Biochemist: The target is an archaeal PRC-barrel domain-containing protein: MVKLILARQLAGRKLITNDGEEIGRLVDILINEKNGKLETLVVEPNPDNLTMRKMKKEEGLVYIPYTAILAASDYVIVDKKSFM

The starting nanobody, numbered sequentially, is: QVQLVESGGGVVQPGRSLRLSCAASGSGSSIAKVGWYRQAPGKQRELVASILSGSGRTNYADSVKGRFTISRDNSKNTMYLQMNSLKPEDTAVYYCYALSVTVDSSGVVNIEYYWGQGTQVTVSS

This is the structural model for those sequences.
Amino acid sequence: MVKLILARQLAGRKLITNDGEEIGRLVDILINEKNGKLETLVVEPNPDNLTMRKMKKEEGLVYIPYTAILAASDYVIVDKKSFM
Amino acid sequence: QVQLVESGGGVVQPGRSLRLSCAASGSGSSIAKVGWYRQAPGKQRELVASILSGSGRTNYADSVKGRFTISRDNSKNTMYLQMNSLKPEDTAVYYCYALSVTVDSSGVVNIEYYWGQGTQVTVSS
């Protein structure tokens, strides 16, 4: 319930690092099924971003820890150090 | 630890339909995506369709768009591939898969694929 509402509200928003890099768009958020906590961000990477070019991709998507989020509004701000 | 079992394959005439099923079981890891690959004789395994576990965003190979539909029934822990307007070139072994994504205590993301055994689909006059 809460997972679906949050994913719908945040889906499509740009992810921007704390130093201003646009790294991609949020397409999904995964829950740890054992404890119900948000665990992982599913990101459609910006192909022009050098950081994201270095990230491991699975079927074109990048997976980042939920704990990398610093703030969420019209943009999702992430801490670059938390996922490199 | 995730086990996947496909069913619903068979031999059908061109233009007909089949529905594949993939039942999942086992101890839960966080499943990010589920879907179907297929492999025809002498060809590389190719993605057919996938669906993100949370948002439900789907992705389809160009060759099946408009003919195939992926769906999930979370109450039965089962996913489906509805295959309409089947063509001889759809003949292949179809594999369901699940992509598991976990984050350890150090913040490291771990990714693992689980595969079913495959089910044969043959489209022939």

Structural biologist: Every structure and binding outcome here is a computer prediction, with nothing measured in the lab.

Biochemist: In the binder's CDR1, Gly28 grazes target Lys34. How does p.Gly28Phe affect the favourability of binding?

Structural biologist: It is predicted to be about the same, so the starting design stays the incumbent. The ring only brushes target Glu33, apparently finding nothing to settle against, and binder Ser30 loses its hydrogen bond.

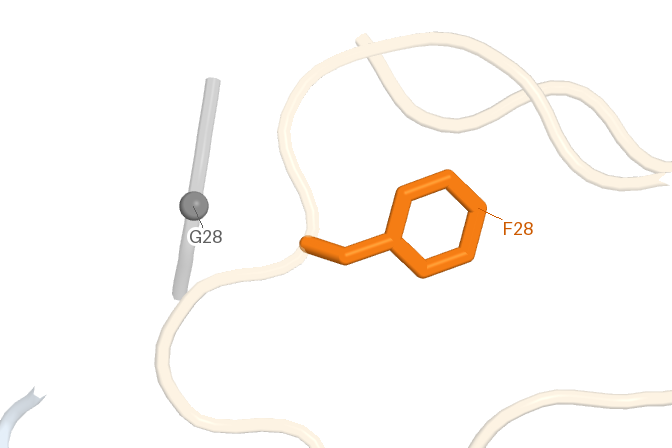
The p.Gly28Phe site has no target residue near enough to draw; close-ups show old side chains in gray, new ones in orange and target residues in blue. The close-ups each come from a single predicted structure, whose polar contacts are dashed; some don't hold up in repeat predictions, and the text doesn't count them.

Biochemist: Ser30 makes that bond to the backbone of target Ile31. Any benefit from p.Ser30Asn?

Structural biologist: No predicted benefit or harm, so the incumbent stays. Asn30 finds no steady partner and binder Ala32 leaves target Tyr63, suggesting that these contacts matter little.

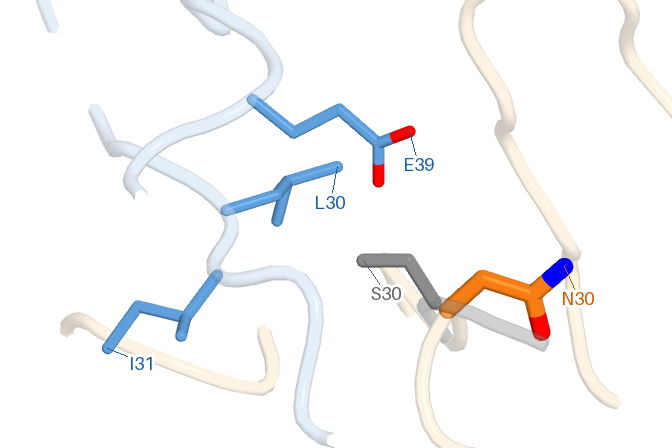
The p.Ser30Asn change is shown with target Leu30, Ile31 and Glu39.

Biochemist: In CDR2, Ser55 hydrogen-bonds to target Asp28 and the Val27 backbone, while Arg57 forms a salt bridge with target Glu44. Is p.Ser55Ile/p.Arg57Val an improvement?

Structural biologist: No, a large predicted regression, and it is dropped. The mutant has no reliable docking position. Both new side chains are branched and nonpolar, which may suit this exposed strand edge poorly, but I can't separate their effects.

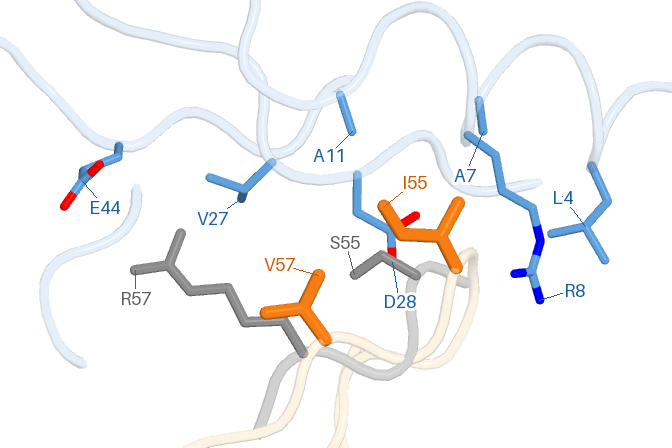
The p.Ser55Ile/p.Arg57Val changes are shown with target Val27, Asp28 and Glu44.

Biochemist: Ser30 still bonds to target Ile31, and the backbone of CDR2's Gly54 to target Asp28. Would you expect p.Ser30His/p.Gly54Tyr to loosen the hold?

Structural biologist: No, the modelled hold tightens, making this the incumbent. His30 hydrogen-bonds to target Glu39. Tyr54 keeps the Asp28 bond, lies against target Leu4, Leu30 and Ile31, and hydrogen-bonds to Glu33 and the Ile31 backbone. Tyrosine plausibly suits a hydrophobic patch with a polar rim, though either change could contribute. Some CDR3 contacts fade, and binder Arg57 now sits near the like-charged target Arg25.

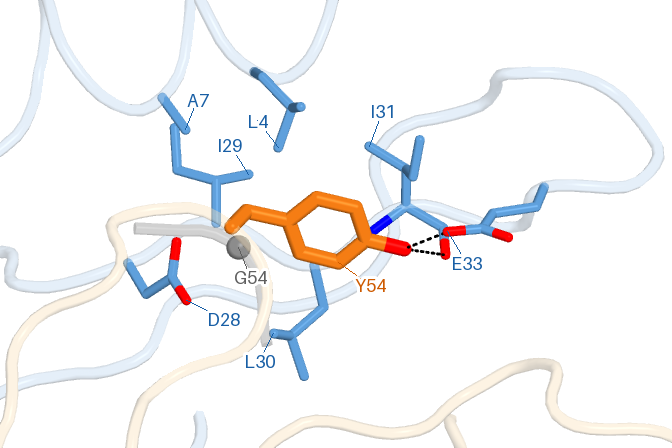
The p.Gly54Tyr change is shown with target Leu4, Asp28, Leu30, Ile31 and Glu33.

Biochemist: Tyr54 now covers that patch, and Arg57 touches target Val27 as well as Glu44. How does p.Tyr54Trp/p.Arg57Lys change affinity?

Structural biologist: It probably lowers it sharply, with no convincing complex predicted, so we keep the incumbent. Tryptophan is bulkier and lacks the hydroxyl, while lysine keeps the charge with different reach and geometry. Either could be responsible.

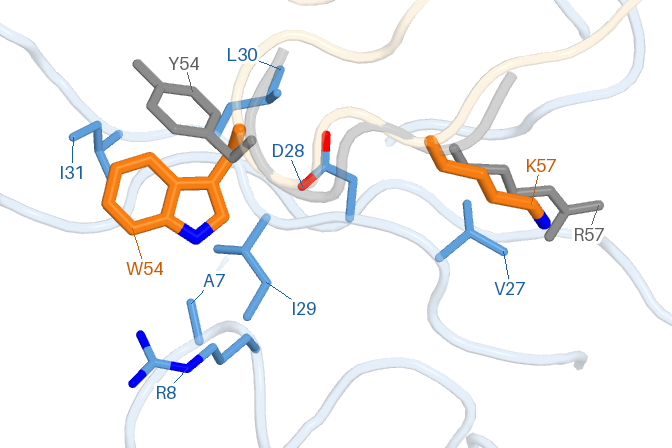
The p.Tyr54Trp/p.Arg57Lys changes are shown with target Val27, Asp28, Leu30 and Ile31.

Biochemist: In CDR3, Leu99 rests against target Glu58 and Tyr63. What does p.Leu99Ile do to the favourability of binding?

Structural biologist: It goes up in the prediction, and this becomes the incumbent. Ile99 touches the same residues, so the contacts don't explain the gain. Branching nearer the backbone may steady the loop's extended shape.

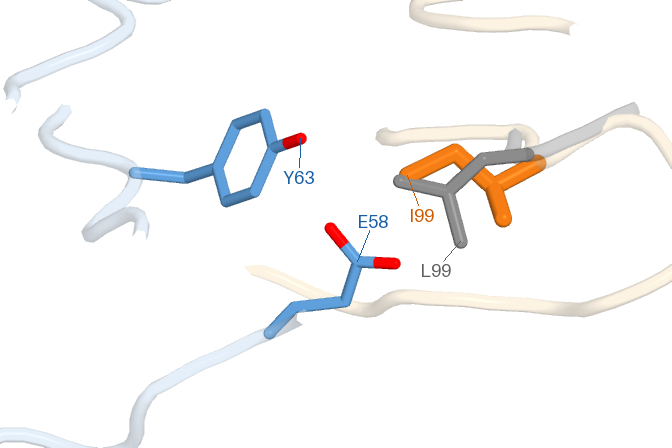
The p.Leu99Ile change is shown with target Glu58 and Tyr63.

Biochemist: Tyr113, also in CDR3, leans on target Glu58 and hydrogen-bonds to it. Does p.Tyr113Gln bring any benefit?

Structural biologist: Neither benefit nor harm is predicted, and the incumbent stands. Gln113 has no lasting target contact, while binder Ala32 regains target Tyr63. The Glu58 bond appears dispensable here.

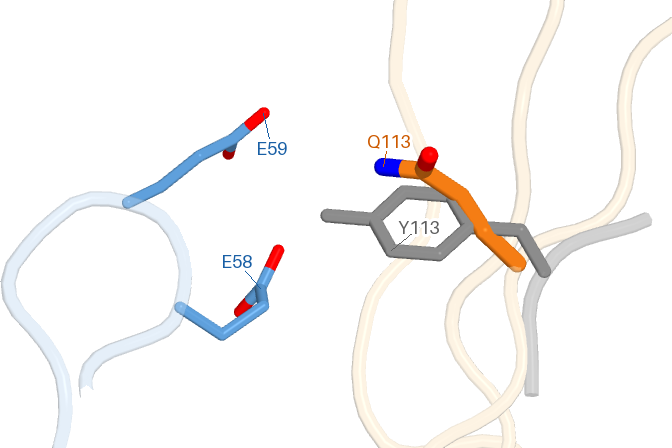
The p.Tyr113Gln change is shown with target Glu58 and Glu59.

Biochemist: Does p.Tyr113Ile, replacing that same Glu58 partner, improve binding?

Structural biologist: No, it is a predicted regression, and we leave it behind. The contacts shift just as they do with glutamine, so they don't explain the difference. Perhaps a polar side chain is more comfortable beside this acidic loop.

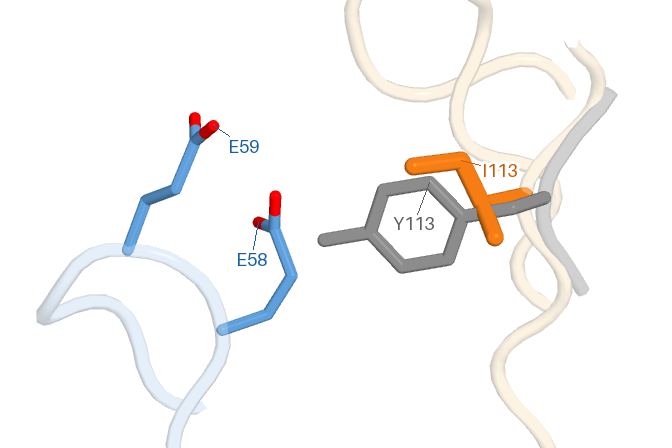
The p.Tyr113Ile change is shown with target Glu58 and Glu59.

Biochemist: Ser55 nestles against target Asp28, bonding to it and Val27, and CDR3's Tyr97 hydrogen-bonds to target Glu59. Should p.Ser55Asn/p.Tyr97Asp loosen the hold?

Structural biologist: Yes, greatly in the prediction, which yields no trustworthy placement. The incumbent remains. Asp97 could repel Glu59, and Asn55 could crowd a spot that fits serine, but this pair can't distinguish those explanations.

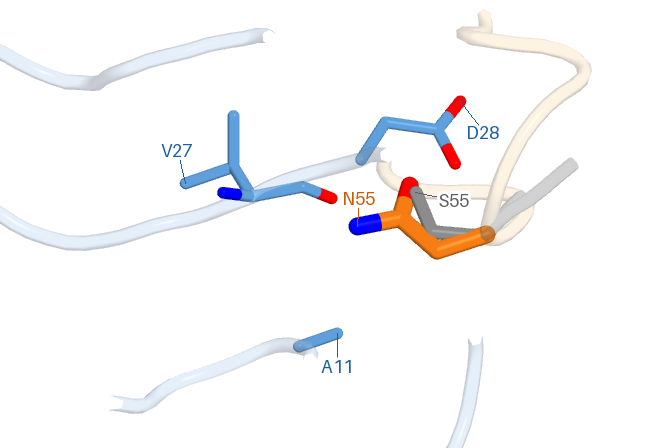
The p.Ser55Asn change, overlaid on the incumbent's pose, is shown with target Ala11, Val27 and Asp28.

Biochemist: CDR2's Ser53 only skims target Asp28, and Tyr97 retains its Glu59 bond. What happens to affinity with p.Ser53Thr/p.Tyr97Asn?

Structural biologist: Predicted affinity is about unchanged, so neither change is kept. Thr53 still skims Asp28, Asn97 has no stable partner, and binder Tyr113 loses its Glu58 bond. Tyr97 therefore seems replaceable by a neutral polar residue, at least alongside Thr53.

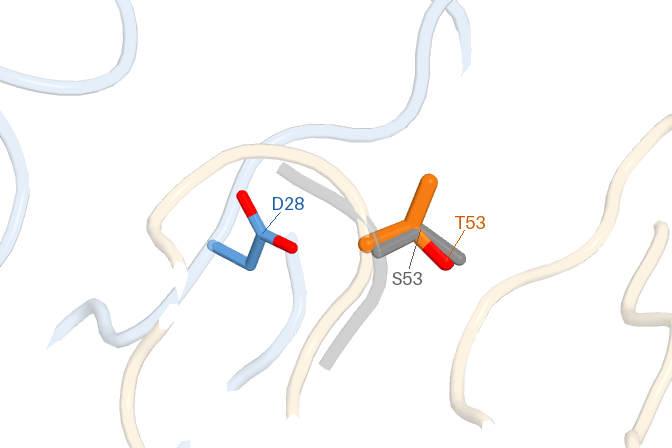
The p.Ser53Thr change is shown with target Asp28.

Biochemist: His30 hydrogen-bonds to target Glu39. Is binding more favourable with p.His30Lys?

Structural biologist: Computed favourability goes down, so histidine stays. Lys30 does lie against Glu39 and form a salt bridge, but binder Val109 loses target Pro65. An exposed ion pair may not repay the cost of immobilising and partly dehydrating a flexible lysine.

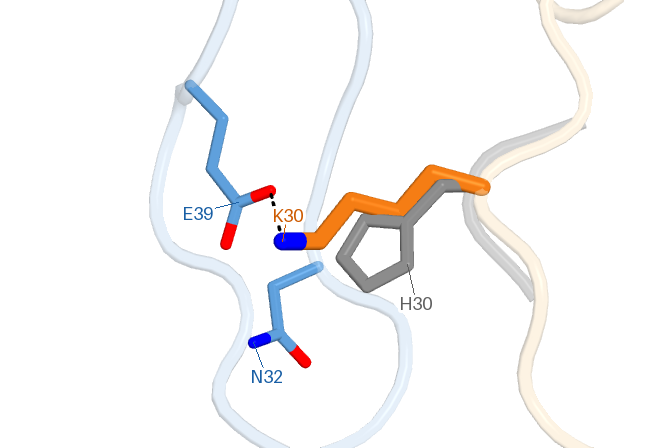
The p.His30Lys change is shown with target Asn32 and Glu39.

Biochemist: CDR2's Ser50 hardly reaches target Glu59, while CDR3's Val101 sits against target Leu30 and Tyr63. Anything to gain from p.Ser50Ala/p.Val101Tyr?

Structural biologist: Nothing. The pair is a major predicted liability, lacks a dependable bound arrangement, and is discarded. I suspect tyrosine overfills valine's space, although Ala50 isn't tested alone.

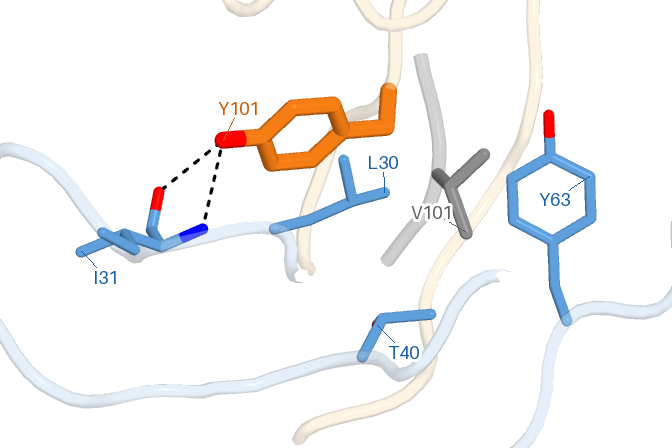
The p.Val101Tyr change is shown with target Leu30, Ile31, Thr40 and Tyr63.

Biochemist: Ser53 skims target Asp28. Tyr54 covers target Leu4, Leu30 and Ile31, with hydrogen bonds to Arg8, Asp28, Ile31 and Glu33. Is p.Ser53Phe/p.Tyr54Lys an improvement?

Structural biologist: No, predicted binding is far worse, and the incumbent holds. Phe53 makes little contact. Lys54 keeps the Asp28 bond, touches Ile31 and forms a salt bridge with Glu33, but leaves both leucines. Losing that hydrophobic cover may outweigh the charge pairing, though Phe53 could also hurt.

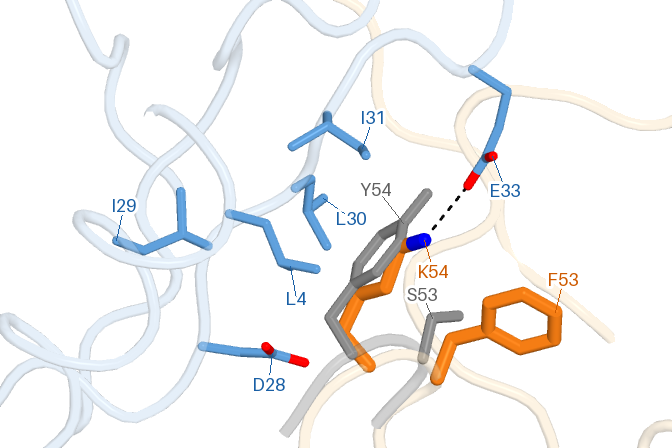
The p.Ser53Phe/p.Tyr54Lys changes are shown with target Leu4, Asp28, Leu30, Ile31 and Glu33.

Biochemist: Arg57 touches target Val27 and pairs with Glu44. Would p.Arg57Tyr loosen the hold?

Structural biologist: No, it is predicted to tighten it, giving a new incumbent. Tyr57 lies on target Ala11 and Val27 and hydrogen-bonds to the Ala11 and Gly12 backbone. That fit, perhaps with less repulsion from target Arg25, seems to outweigh losing the salt bridge and binder Val109's contact with target Pro65.

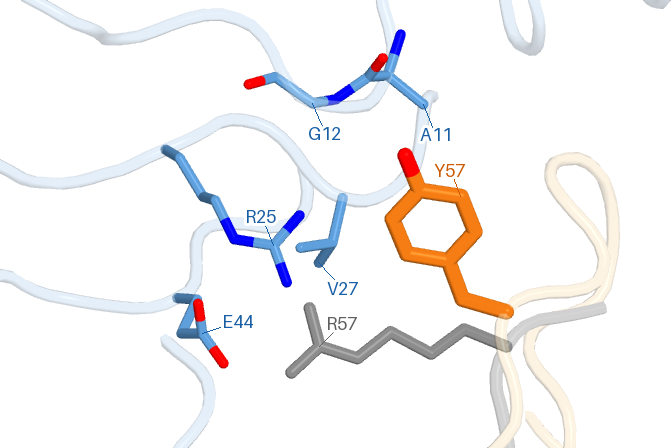
The p.Arg57Tyr change is shown with target Ala11, Gly12, Arg25, Val27 and Glu44.

Biochemist: Tyr113 still rests on target Glu58 and bonds to it. How does p.Tyr113Phe change affinity?

Structural biologist: Predicted affinity drops steeply, so tyrosine stays. Phe113 keeps the packing without the bond. In CDR2, Tyr54 gains target Lys3 but loses Arg8, and Tyr57 loses target Ala11 packing and its Gly12 bond. Since glutamine is tolerated in the earlier incumbent, the missing Glu58 bond alone is a poor explanation. A preference for polarity fits every substitution here, though the size of this drop remains unexplained.

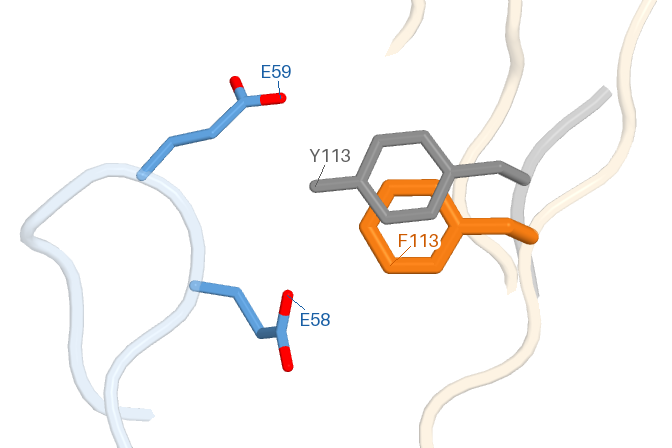
The p.Tyr113Phe change is shown with target Glu58 and Glu59.

Biochemist: At the CDR3 tip, Ser106 brushes target Ser82, and Gly107 brushes target Pro65, Ser82 and Phe83. Any benefit from p.Ser106Arg/p.Gly107Ser?

Structural biologist: None. It's a predicted liability and isn't kept. Arg106 finds no steady partner. Ser107 and binder Val109 settle on target Pro65, but Tyr57 loses its bond to target Gly12. Replacing glycine may strain the turn, though the two changes aren't separated.

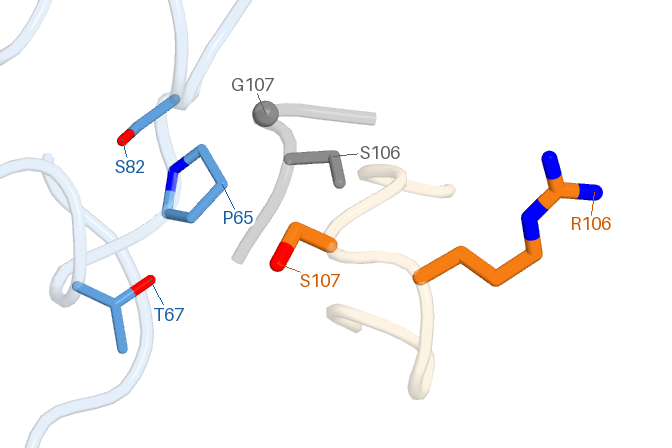
The p.Ser106Arg/p.Gly107Ser changes, with the incumbent overlaid on the new pose, are shown with target Pro65, Thr67 and Ser82.

Biochemist: Which design is best overall?

Structural biologist: The one carrying p.Ser30His/p.Gly54Tyr/p.Arg57Tyr/p.Leu99Ile. It is predicted to bind far better than the start, with moderate confidence in its interface.

Its sequence is: QVQLVESGGGVVQPGRSLRLSCAASGSGSHIAKVGWYRQAPGKQRELVASILSYSGYTNYADSVKGRFTISRDNSKNTMYLQMNSLKPEDTAVYYCYAISVTVDSSGVVNIEYYWGQGTQVTVSS

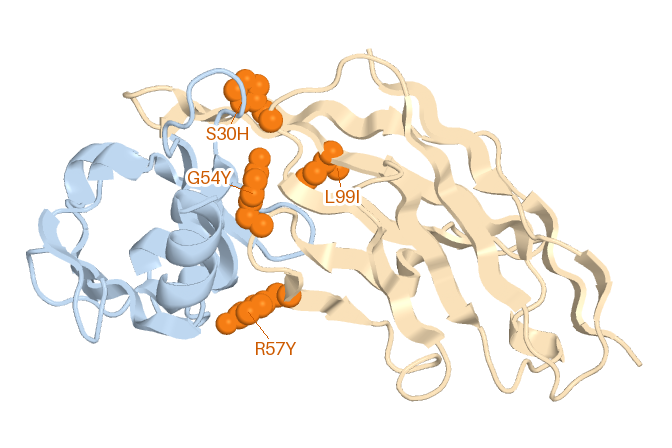
The whole complex shows the target in pale blue, the binder in pale orange and the changed side chains as orange spheres.

Biochemist: What does this target want from a binder?

Structural biologist: The predictions favour a CDR2 that follows target Val27 and Asp28, with small, polar Ser55 between two tyrosines that combine packing with hydrogen bonding. Tyr54 covers target Leu4, Leu30 and Ile31, and Tyr57 reaches target Ala11 and Gly12. In CDR3, they favour compact hydrophobic residues: Ile99 against target Glu58, and valines at 101, 103 and 109 around target Tyr63. The target's acidic Glu58 and Glu59 are met by binder Lys33, Tyr37, Tyr97 and a polar residue at 113, while target Glu39 suits histidine over lysine at binder position 30.

They argue against purely nonpolar residues at 113 and against assuming that a new salt bridge helps. More tentatively, because the evidence comes from paired changes, they disfavour larger residues at 55 and 101, an acid at 97, tryptophan or lysine at 54, and replacing Gly107.